Reshaping a nanobody against a Megasphaera histidine kinase

A glutamate near the C-terminus of the target, a histidine kinase sequence from Megasphaera, stood out in the modelled binding site. It lay on a helix beside two leucines, with strands and loops completing the surface.

Target sequence: MNTKAEKFKAYIDKVDPKAFTVNEMKDDERHSVAFQSGIEVKGQRLPFLVLIDDSIYVMLRIFVATGVVNDGNKAAIYDFINQGNKEYKVFKFYISDNGDIVLDICLPATDDAFDPQLVDAMIRQVAYPYLNDNLTSILEKV

Starting nanobody (VHH) sequence: DVQLQASGGGSVQAGGSLRLSCVASQNISRFLVLGWYRQVPGSQRERVALIYDDYTKYAGSVEGRFTISRDNAKNSIYLQMNNLKPEDSAVYYCRAVNYRIYWGQGTQVTVSS

Predicted starting complex, target first:
């Protein structure tokens, strides 16, 4: 397990040991580890990942909706998520090739600078409040 | 796995009324956006009405004549259609959305002049 993933696992084992399912990608050159969980938003459990590898990036990925975007709704969804990207410094809010609506938050950190509490804060204090306020507005444009 | 069963279609003369019902196999409070769509053969499905949170939204062509509602206790969504016109003839579909889209089976509405 890479150094940042070990730090994050030690943190979650202390504060909420059942919050994530840990998957090591054994054949991966960057020794990637996926921490799988969900975010409860307005009665929905949205799939959620923390992706940690040997790079200086930690990626938080939330699958807001899957397979919902098409040519008829794409423009309205682009306009809405563009406003989220403009308002939030850490958002990479986008539509995937599969028609998914995805919210990524990338945290640059070296091994020594990595703070697992910052990951937790991005989930609980940034992503969750945003989605709690906006999820229905996104889905009505689908 | 979610299933939606639409019913209440039929034939009616212009000016008449129909009430469509859609019963979900799961608790409808689990969905964030509920709606009715309609389709005329050879055309794409068009949005008729949405209900989400405390809001309703209607297509301009049906506003003032159609009313969408929900009954969480009965796991049901309704479309009350008043003052029906021949242009309202279509197959009507209910739809439920959470992080995925679920469609009901259609129910035919036919309005004769």
């Amino acid at each position: 397990m890479n150094t940042k993933a070990e730090k994050f696992k030690a943190y979650i084992d202390k504060v909420d040991p059942k919050a994530f399912t840990v998957n090591e990608m054994k054949d991966d050159e960057r020794h990637s580890v996926a921490f799988q969980s969900g975010i409860e938003v307005k009665g929905q459990r949205l799939p959620f990942l923390v992706l940690i590898d040997d790079s200086i990036y930690v990626m938080l990925r939330i699958f807001v909706a899957t397979g919902v975007v098409n040519d008829g709704n794409k423009a309205a969804i682009y306009d809405f998520i563009n406003q989220g990207n403009k308002e939030y410094k850490v958002f990479k809010f986008y539509i995937s090739d599969n028609g998914d609506i995805v919210l990524d938050i990338c945290l640059p950190a070296t091994d020594d600078a990595f703070d697992p509490q910052l990951v937790d804060a991005m989930i609980r204090q940034v992503a969750y409040p945003y989605l709690n306020d906006n999820l229905t507005s996104i889905l009505e444009k689908v | 796995d979610v299933q939606l069963q639409a019913s209440g279609g039929g034939s009616v003369q212009a000016g008449g009324s129909l009430r469509l019902s859609c019963v979900a196999s799961q608790n409808i409070s689990r969905f964030l956006v509920l709606g009715w769509y309609r389709q005329v053969p050879g055309s794409q499905r068009e949005r008729v009405a949405l209900i989400y949170d405390d809001y309703t939204k209607y297509a301009g062509s049906v506003e003032g004549r159609f009313t969408i509602s929900r009954d969480n206790a009965k796991n049901s969504i309704y479309l009350q259609m008043n003052n029906l016109k021949p242009e309202d003839s279509a197959v009507y579909y209910c739809r439920a959305v959470n992080y995925r889209i679920y469609w009901g089976q259609g129910t035919q509405v036919t309005v004769s002049s």

Residues were numbered sequentially along each chain, without an antibody numbering scheme. All structures were computed, and every change in binding was a prediction drawn from the modelled interface, not a measurement. In each round, a script made replacements in the baseline, the best design up to that point.

The first round made the replacement V33I in CDR1, where valine rested against the target's Leu139 and Glu140. It was predicted to be harmful and was dropped. Isoleucine reached the same residues, so the contacts did not explain the loss, although room beside the helix may have been limited.

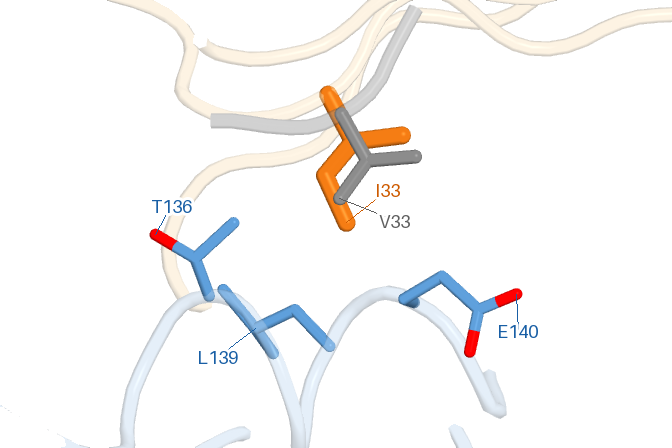
V33I beside target Thr136, Leu139 and Glu140, with the old side chain in gray, the new one in orange and target residues in blue. The close-ups each come from a single predicted structure, whose polar contacts are dashed; the text follows the consensus of the predictions, so the two can differ.

Round two tried L50V in CDR2, at a leucine that only grazed the target's Glu140. The prediction was harmless but no better, so leucine stayed. Valine had no lasting contact with the target, while the binder's Arg47 gained a salt bridge to Glu140. The full length of leucine was apparently not needed.

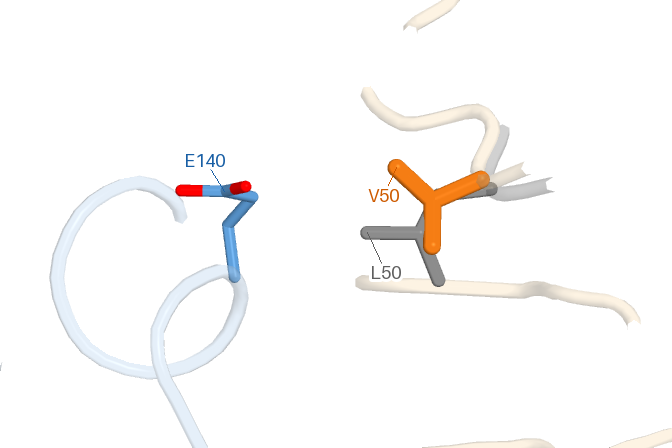
L50V near target Glu140.

Round three paired R30S in CDR1 with I101V in CDR3. Arg30 hydrogen-bonded through its backbone to the target's Gln44, and Ile101 lay against target Val68 and Val142. The pair was predicted to be harmful and was set aside. Ser30 kept the backbone bond, but Val101 reached only Val68. Lost hydrophobic contact with Val142 was a plausible cause, though neither replacement was tested alone.

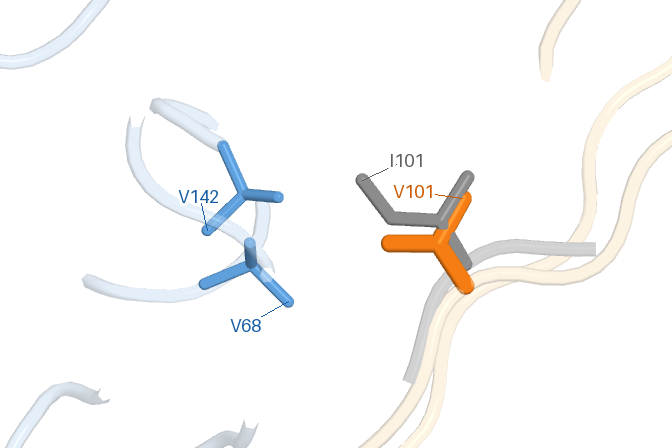
I101V with target Val68 and Val142.

In round four, Y99G removed a CDR3 tyrosine whose backbone was hydrogen-bonded to that of the target's Thr66. This was predicted to be helpful, and the variant became the baseline. Glycine preserved the bond, which requires no side chain. The aromatic ring had made no steady contact of its own and may have fitted poorly beside the target's strands.

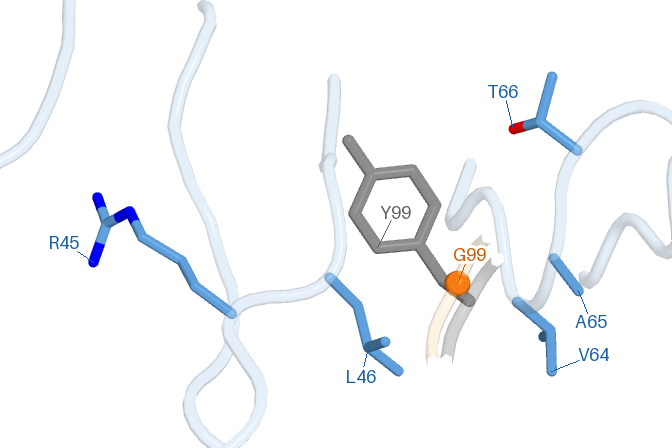
Y99G among target Arg45, Leu46, Val64, Ala65 and Thr66.

Two CDR2 replacements, L50T and K57L, followed in round five. Leu50 brushed the target's Glu140, and Lys57 formed a salt bridge with it. Together they were predicted to be very harmful, and neither was kept. Thr50 made no steady contact, and Leu57 scarcely reached the glutamate. Since shortening residue 50 had been tolerated, suspicion fell on exchanging a charged partner of Glu140 for a hydrophobic one, but the polar threonine could also have contributed.

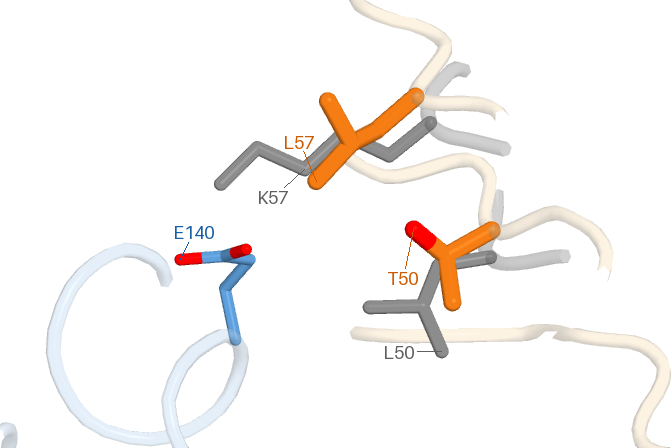
K57L and L50T around target Glu140.

Round six combined V97L and I101V in CDR3, where Val97 met the target's Leu139 and Ile101 met its Val68 and Val142. The predicted effect was strongly harmful, leaving the baseline unchanged. The variant could not be placed on the target with confidence, so its contacts were unknown. Enlarging one hydrophobic side chain while shortening another may have spoiled a close fit.

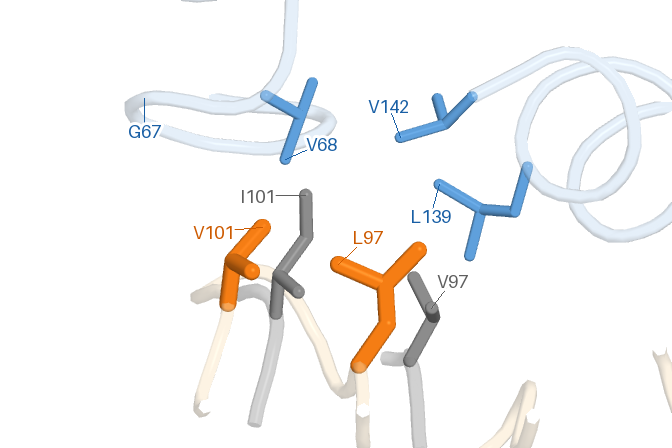
V97L and I101V with target Gly67, Val68, Leu139 and Val142.

Round seven introduced S29N at a CDR1 serine with no regular partner on the target. It was predicted to be harmless, with no gain, and was not adopted. Asparagine likewise found no partner, as might be expected of an exchange between small polar residues outside the interface.

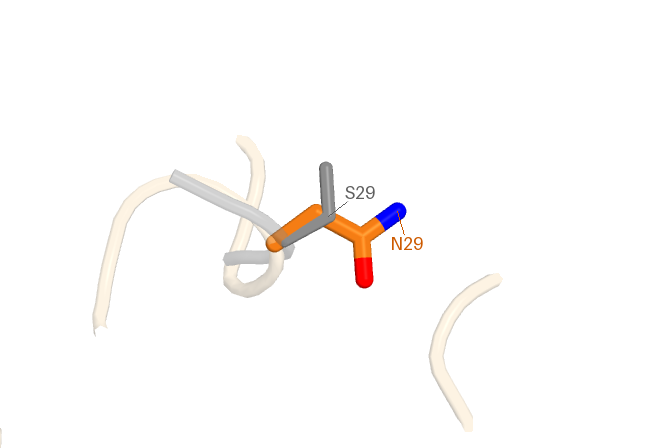
S29N, with no target residue close enough to be drawn.

In round eight, D53G in CDR2 accompanied R100K in CDR3. Asp53 formed a salt bridge with the target's Lys42, while Arg100 lightly touched target Thr66 and Val68. The combination was predicted to be very harmful and was discarded. No reliable bound arrangement emerged. Loss of the charge pair, or a looser loop around glycine, could have been responsible, but an effect of the lysine could not be excluded.

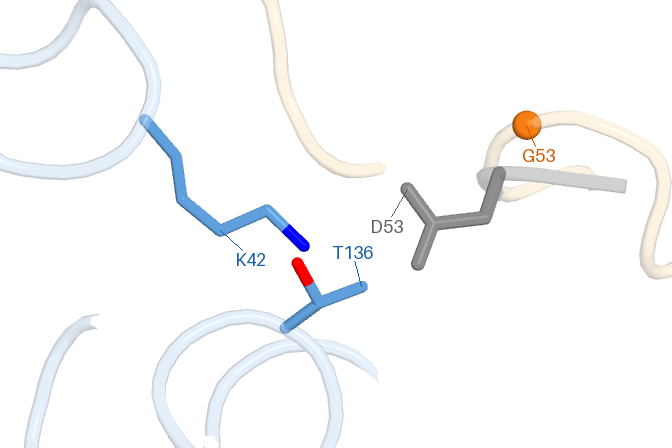
D53G laid onto the earlier design's pose, near target Lys42 and Thr136.

Round nine brought I28L in CDR1 and G99Q in CDR3. Ile28 had no steady contact with the target, and Gly99 offered only its backbone bond to target Thr66. The pair was predicted to be helpful, and both entered the baseline. Leu28 remained out of contact, whereas Gln99 kept the bond, settled against target Leu46 and Pro47, and hydrogen-bonded to the backbone of target Phe63. A flexible side chain ending in an amide may have suited these strands as tyrosine had not, although its contribution was not separated from that of Leu28.

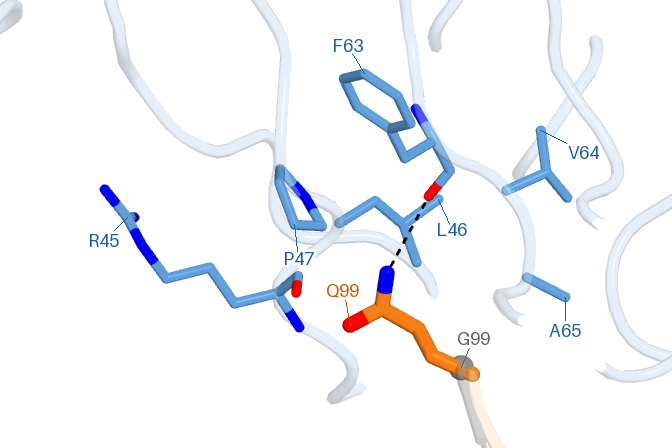
G99Q among target Arg45, Leu46, Pro47, Phe63, Val64 and Ala65.

The tenth round tested R30A in CDR1 with Y52S in CDR2. Arg30 held its backbone bond to the target's Gln44, and Tyr52 lay across target Thr136 and Glu140. Predicted to be helpful, these replacements were both carried forward. Ala30 retained the backbone bond, and Ser52 hydrogen-bonded to Glu140. The binder's Tyr55 now leaned on that glutamate, and its Leu32 regained a contact with target Lys42 seen in the starting design. Meanwhile, binder Asp53 and Lys57 lost their salt bridges, and Gln99 drew away from target Pro47. A small hydroxyl side chain perhaps let CDR2 settle differently around Glu140, making the salt bridges dispensable, but the benefit could be assigned only to the pair.

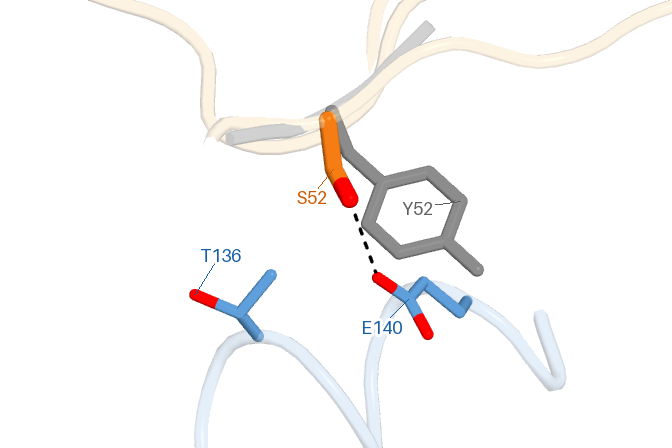
Y52S beside target Thr136 and Glu140.

Round eleven joined D53T to R100K. By then Asp53 only skimmed the target's Lys42, while Arg100 rested on target Thr66. The result was predicted to be harmful, and the baseline stood. Thr53 had no steady contact, and Lys100 made only glancing ones with target Thr66 and Val68. Either loss could have mattered: threonine lacks a charge to attract Lys42, and lysine offers less surface than arginine's flat guanidinium group.

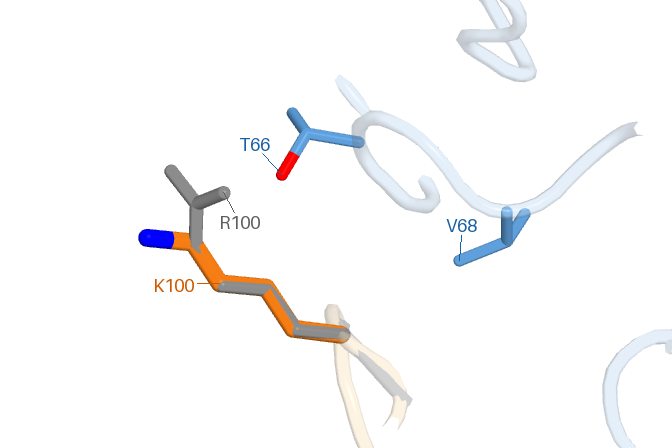
R100K with target Thr66 and Val68.

Round twelve made the replacements A30R and Q99L. Ala30 was bonded through its backbone to the target's Gln44, and Gln99 engaged target Leu46, Phe63 and Thr66. This variant was predicted to be harmful and was not retained. Arg30 kept the Gln44 bond, and Leu99 kept the Thr66 bond while packing against Gln44 and Leu46. However, the bond to Phe63 disappeared, as did one from the binder's Arg47 to the backbone of target Val142. Leucine's side chain cannot hydrogen-bond, which offered one explanation, with the restored arginine another.

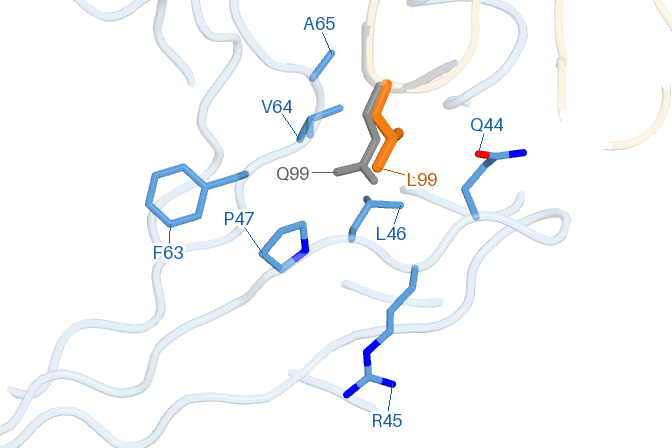
Q99L among target residues including Gln44, Leu46, Pro47 and Phe63.

In round thirteen, S52H replaced the serine that hydrogen-bonded to the target's Glu140. The prediction was a harmful change, so serine remained. Histidine lay against target Thr136 without bonding to Glu140, and the binder's Tyr55 lost its contact with the glutamate. As Tyr55 had also lacked that contact when residue 52 was tyrosine, a ring at this position probably hindered the arrangement that serine allowed.

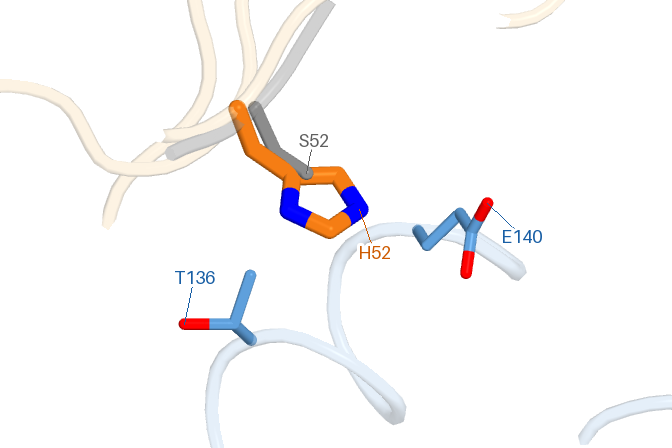
S52H beside target Thr136 and Glu140.

Round fourteen altered CDR1 with S29Q and L32H. Ser29 just reached the target's Gln44, whereas Leu32 sat among target Lys42, Gln44, Leu135 and Leu139. The pair was predicted to be severely harmful and was rejected. Gln29 made no steady contact, while His32 kept leucine's neighbours and added a hydrogen bond to Gln44. The binder's Ala30 lost its own bond to Gln44, and Gln99 shifted from target Leu46 to Ala65. A polar ring was probably a poor match for the target's leucines, though Gln29 may have shared the blame.

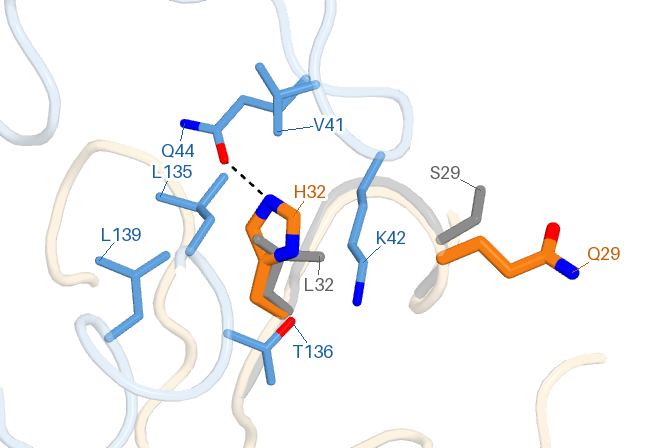
L32H and S29Q with target residues including Lys42, Gln44, Leu135 and Leu139.

Round fifteen coupled V33H with Q99I. Val33 touched the target's Leu139 and Glu140, and Gln99 still engaged its Leu46, Phe63 and Thr66. A large harmful effect was predicted, and neither replacement survived. His33 kept valine's contacts and bonded to the backbone of target Thr136 and Glu140, while Ile99 retained only the Thr66 bond. Glu140 gained a hydrogen bond from binder Tyr55 and a salt bridge from binder Lys57, but lost its bond to Ser52. The binder's Arg47 and Val97 also parted from target Val142 and Leu139, respectively. The new polar contacts apparently could not offset the disturbance along the helix, the missing amide at position 99, or both.

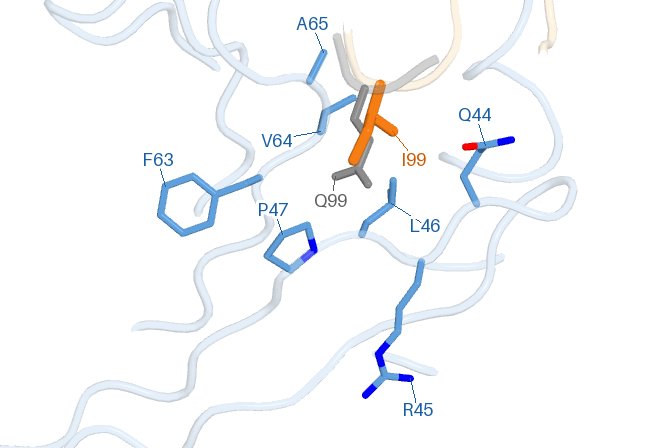
Q99I among target residues including Gln44, Leu46, Pro47 and Phe63.

Round sixteen placed R95P and V97P in CDR3. Arg95 hydrogen-bonded to the backbone of the target's Val142, and Val97 rested on target Leu139. These were predicted to be very harmful and were not kept. The modelled complex was too uncertain for contacts to be read. Proline restricts the backbone and lacks an amide hydrogen, so two of them may have distorted CDR3 besides removing the original side chains.

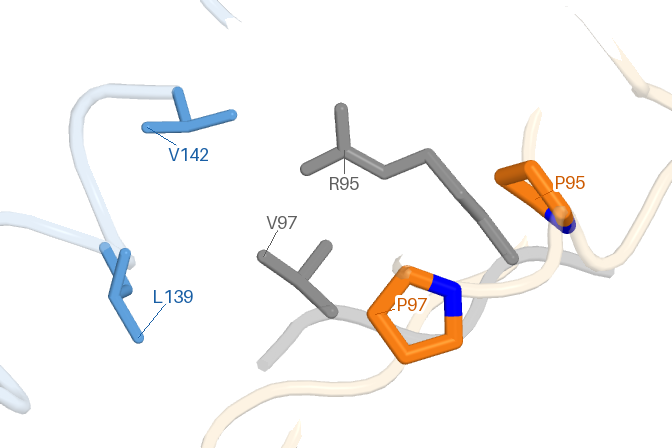
V97P and R95P laid onto the earlier design's pose, near target Leu139 and Val142.

The best design overall was the baseline from round ten, which differed from the start by I28L, R30A, Y52S and Y99Q. Its predicted binding was far better than that of the starting nanobody, and its interface was modelled with confidence.

Final sequence: DVQLQASGGGSVQAGGSLRLSCVASQNLSAFLVLGWYRQVPGSQRERVALISDDYTKYAGSVEGRFTISRDNAKNSIYLQMNNLKPEDSAVYYCRAVNQRIYWGQGTQVTVSS

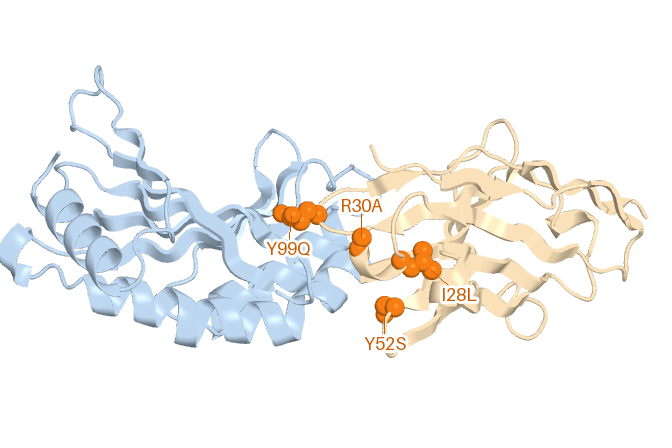
The whole final complex, with the target in pale blue, the binder in pale orange and the side chains that differ from the start as orange spheres.

Taken together, the predictions favored a binder with closely fitted aliphatic side chains: Leu32, Val33 and Val97 around the target's Leu139, and Ile101 spanning target Val68 and Val142. At target Glu140, they favored a small hydrogen-bonding serine at binder position 52 with Tyr55 alongside, while binder Arg47 and Arg95 held the target's C-terminal backbone. Along the strands, the preferred design had glutamine at position 99, bonding to target Phe63 through its side chain and Thr66 through its backbone, with Arg100 resting on Thr66. Binder position 30 bonded through its backbone, so alanine sufficed, and positions 29 and 50 tolerated conservative replacements.

The clearest things to avoid in the binder were added bulk at position 33 and rings at 52 or 99. Paired replacements argued, less directly, against histidine at 32 or 33, aliphatic residues at 99, resizing 97 and 101, prolines at 95 and 97, and replacing the charged residues at 53, 57 and 100. Extra hydrogen bonds brought no predicted benefit in variants that put a polar ring into the hydrophobic centre of the interface.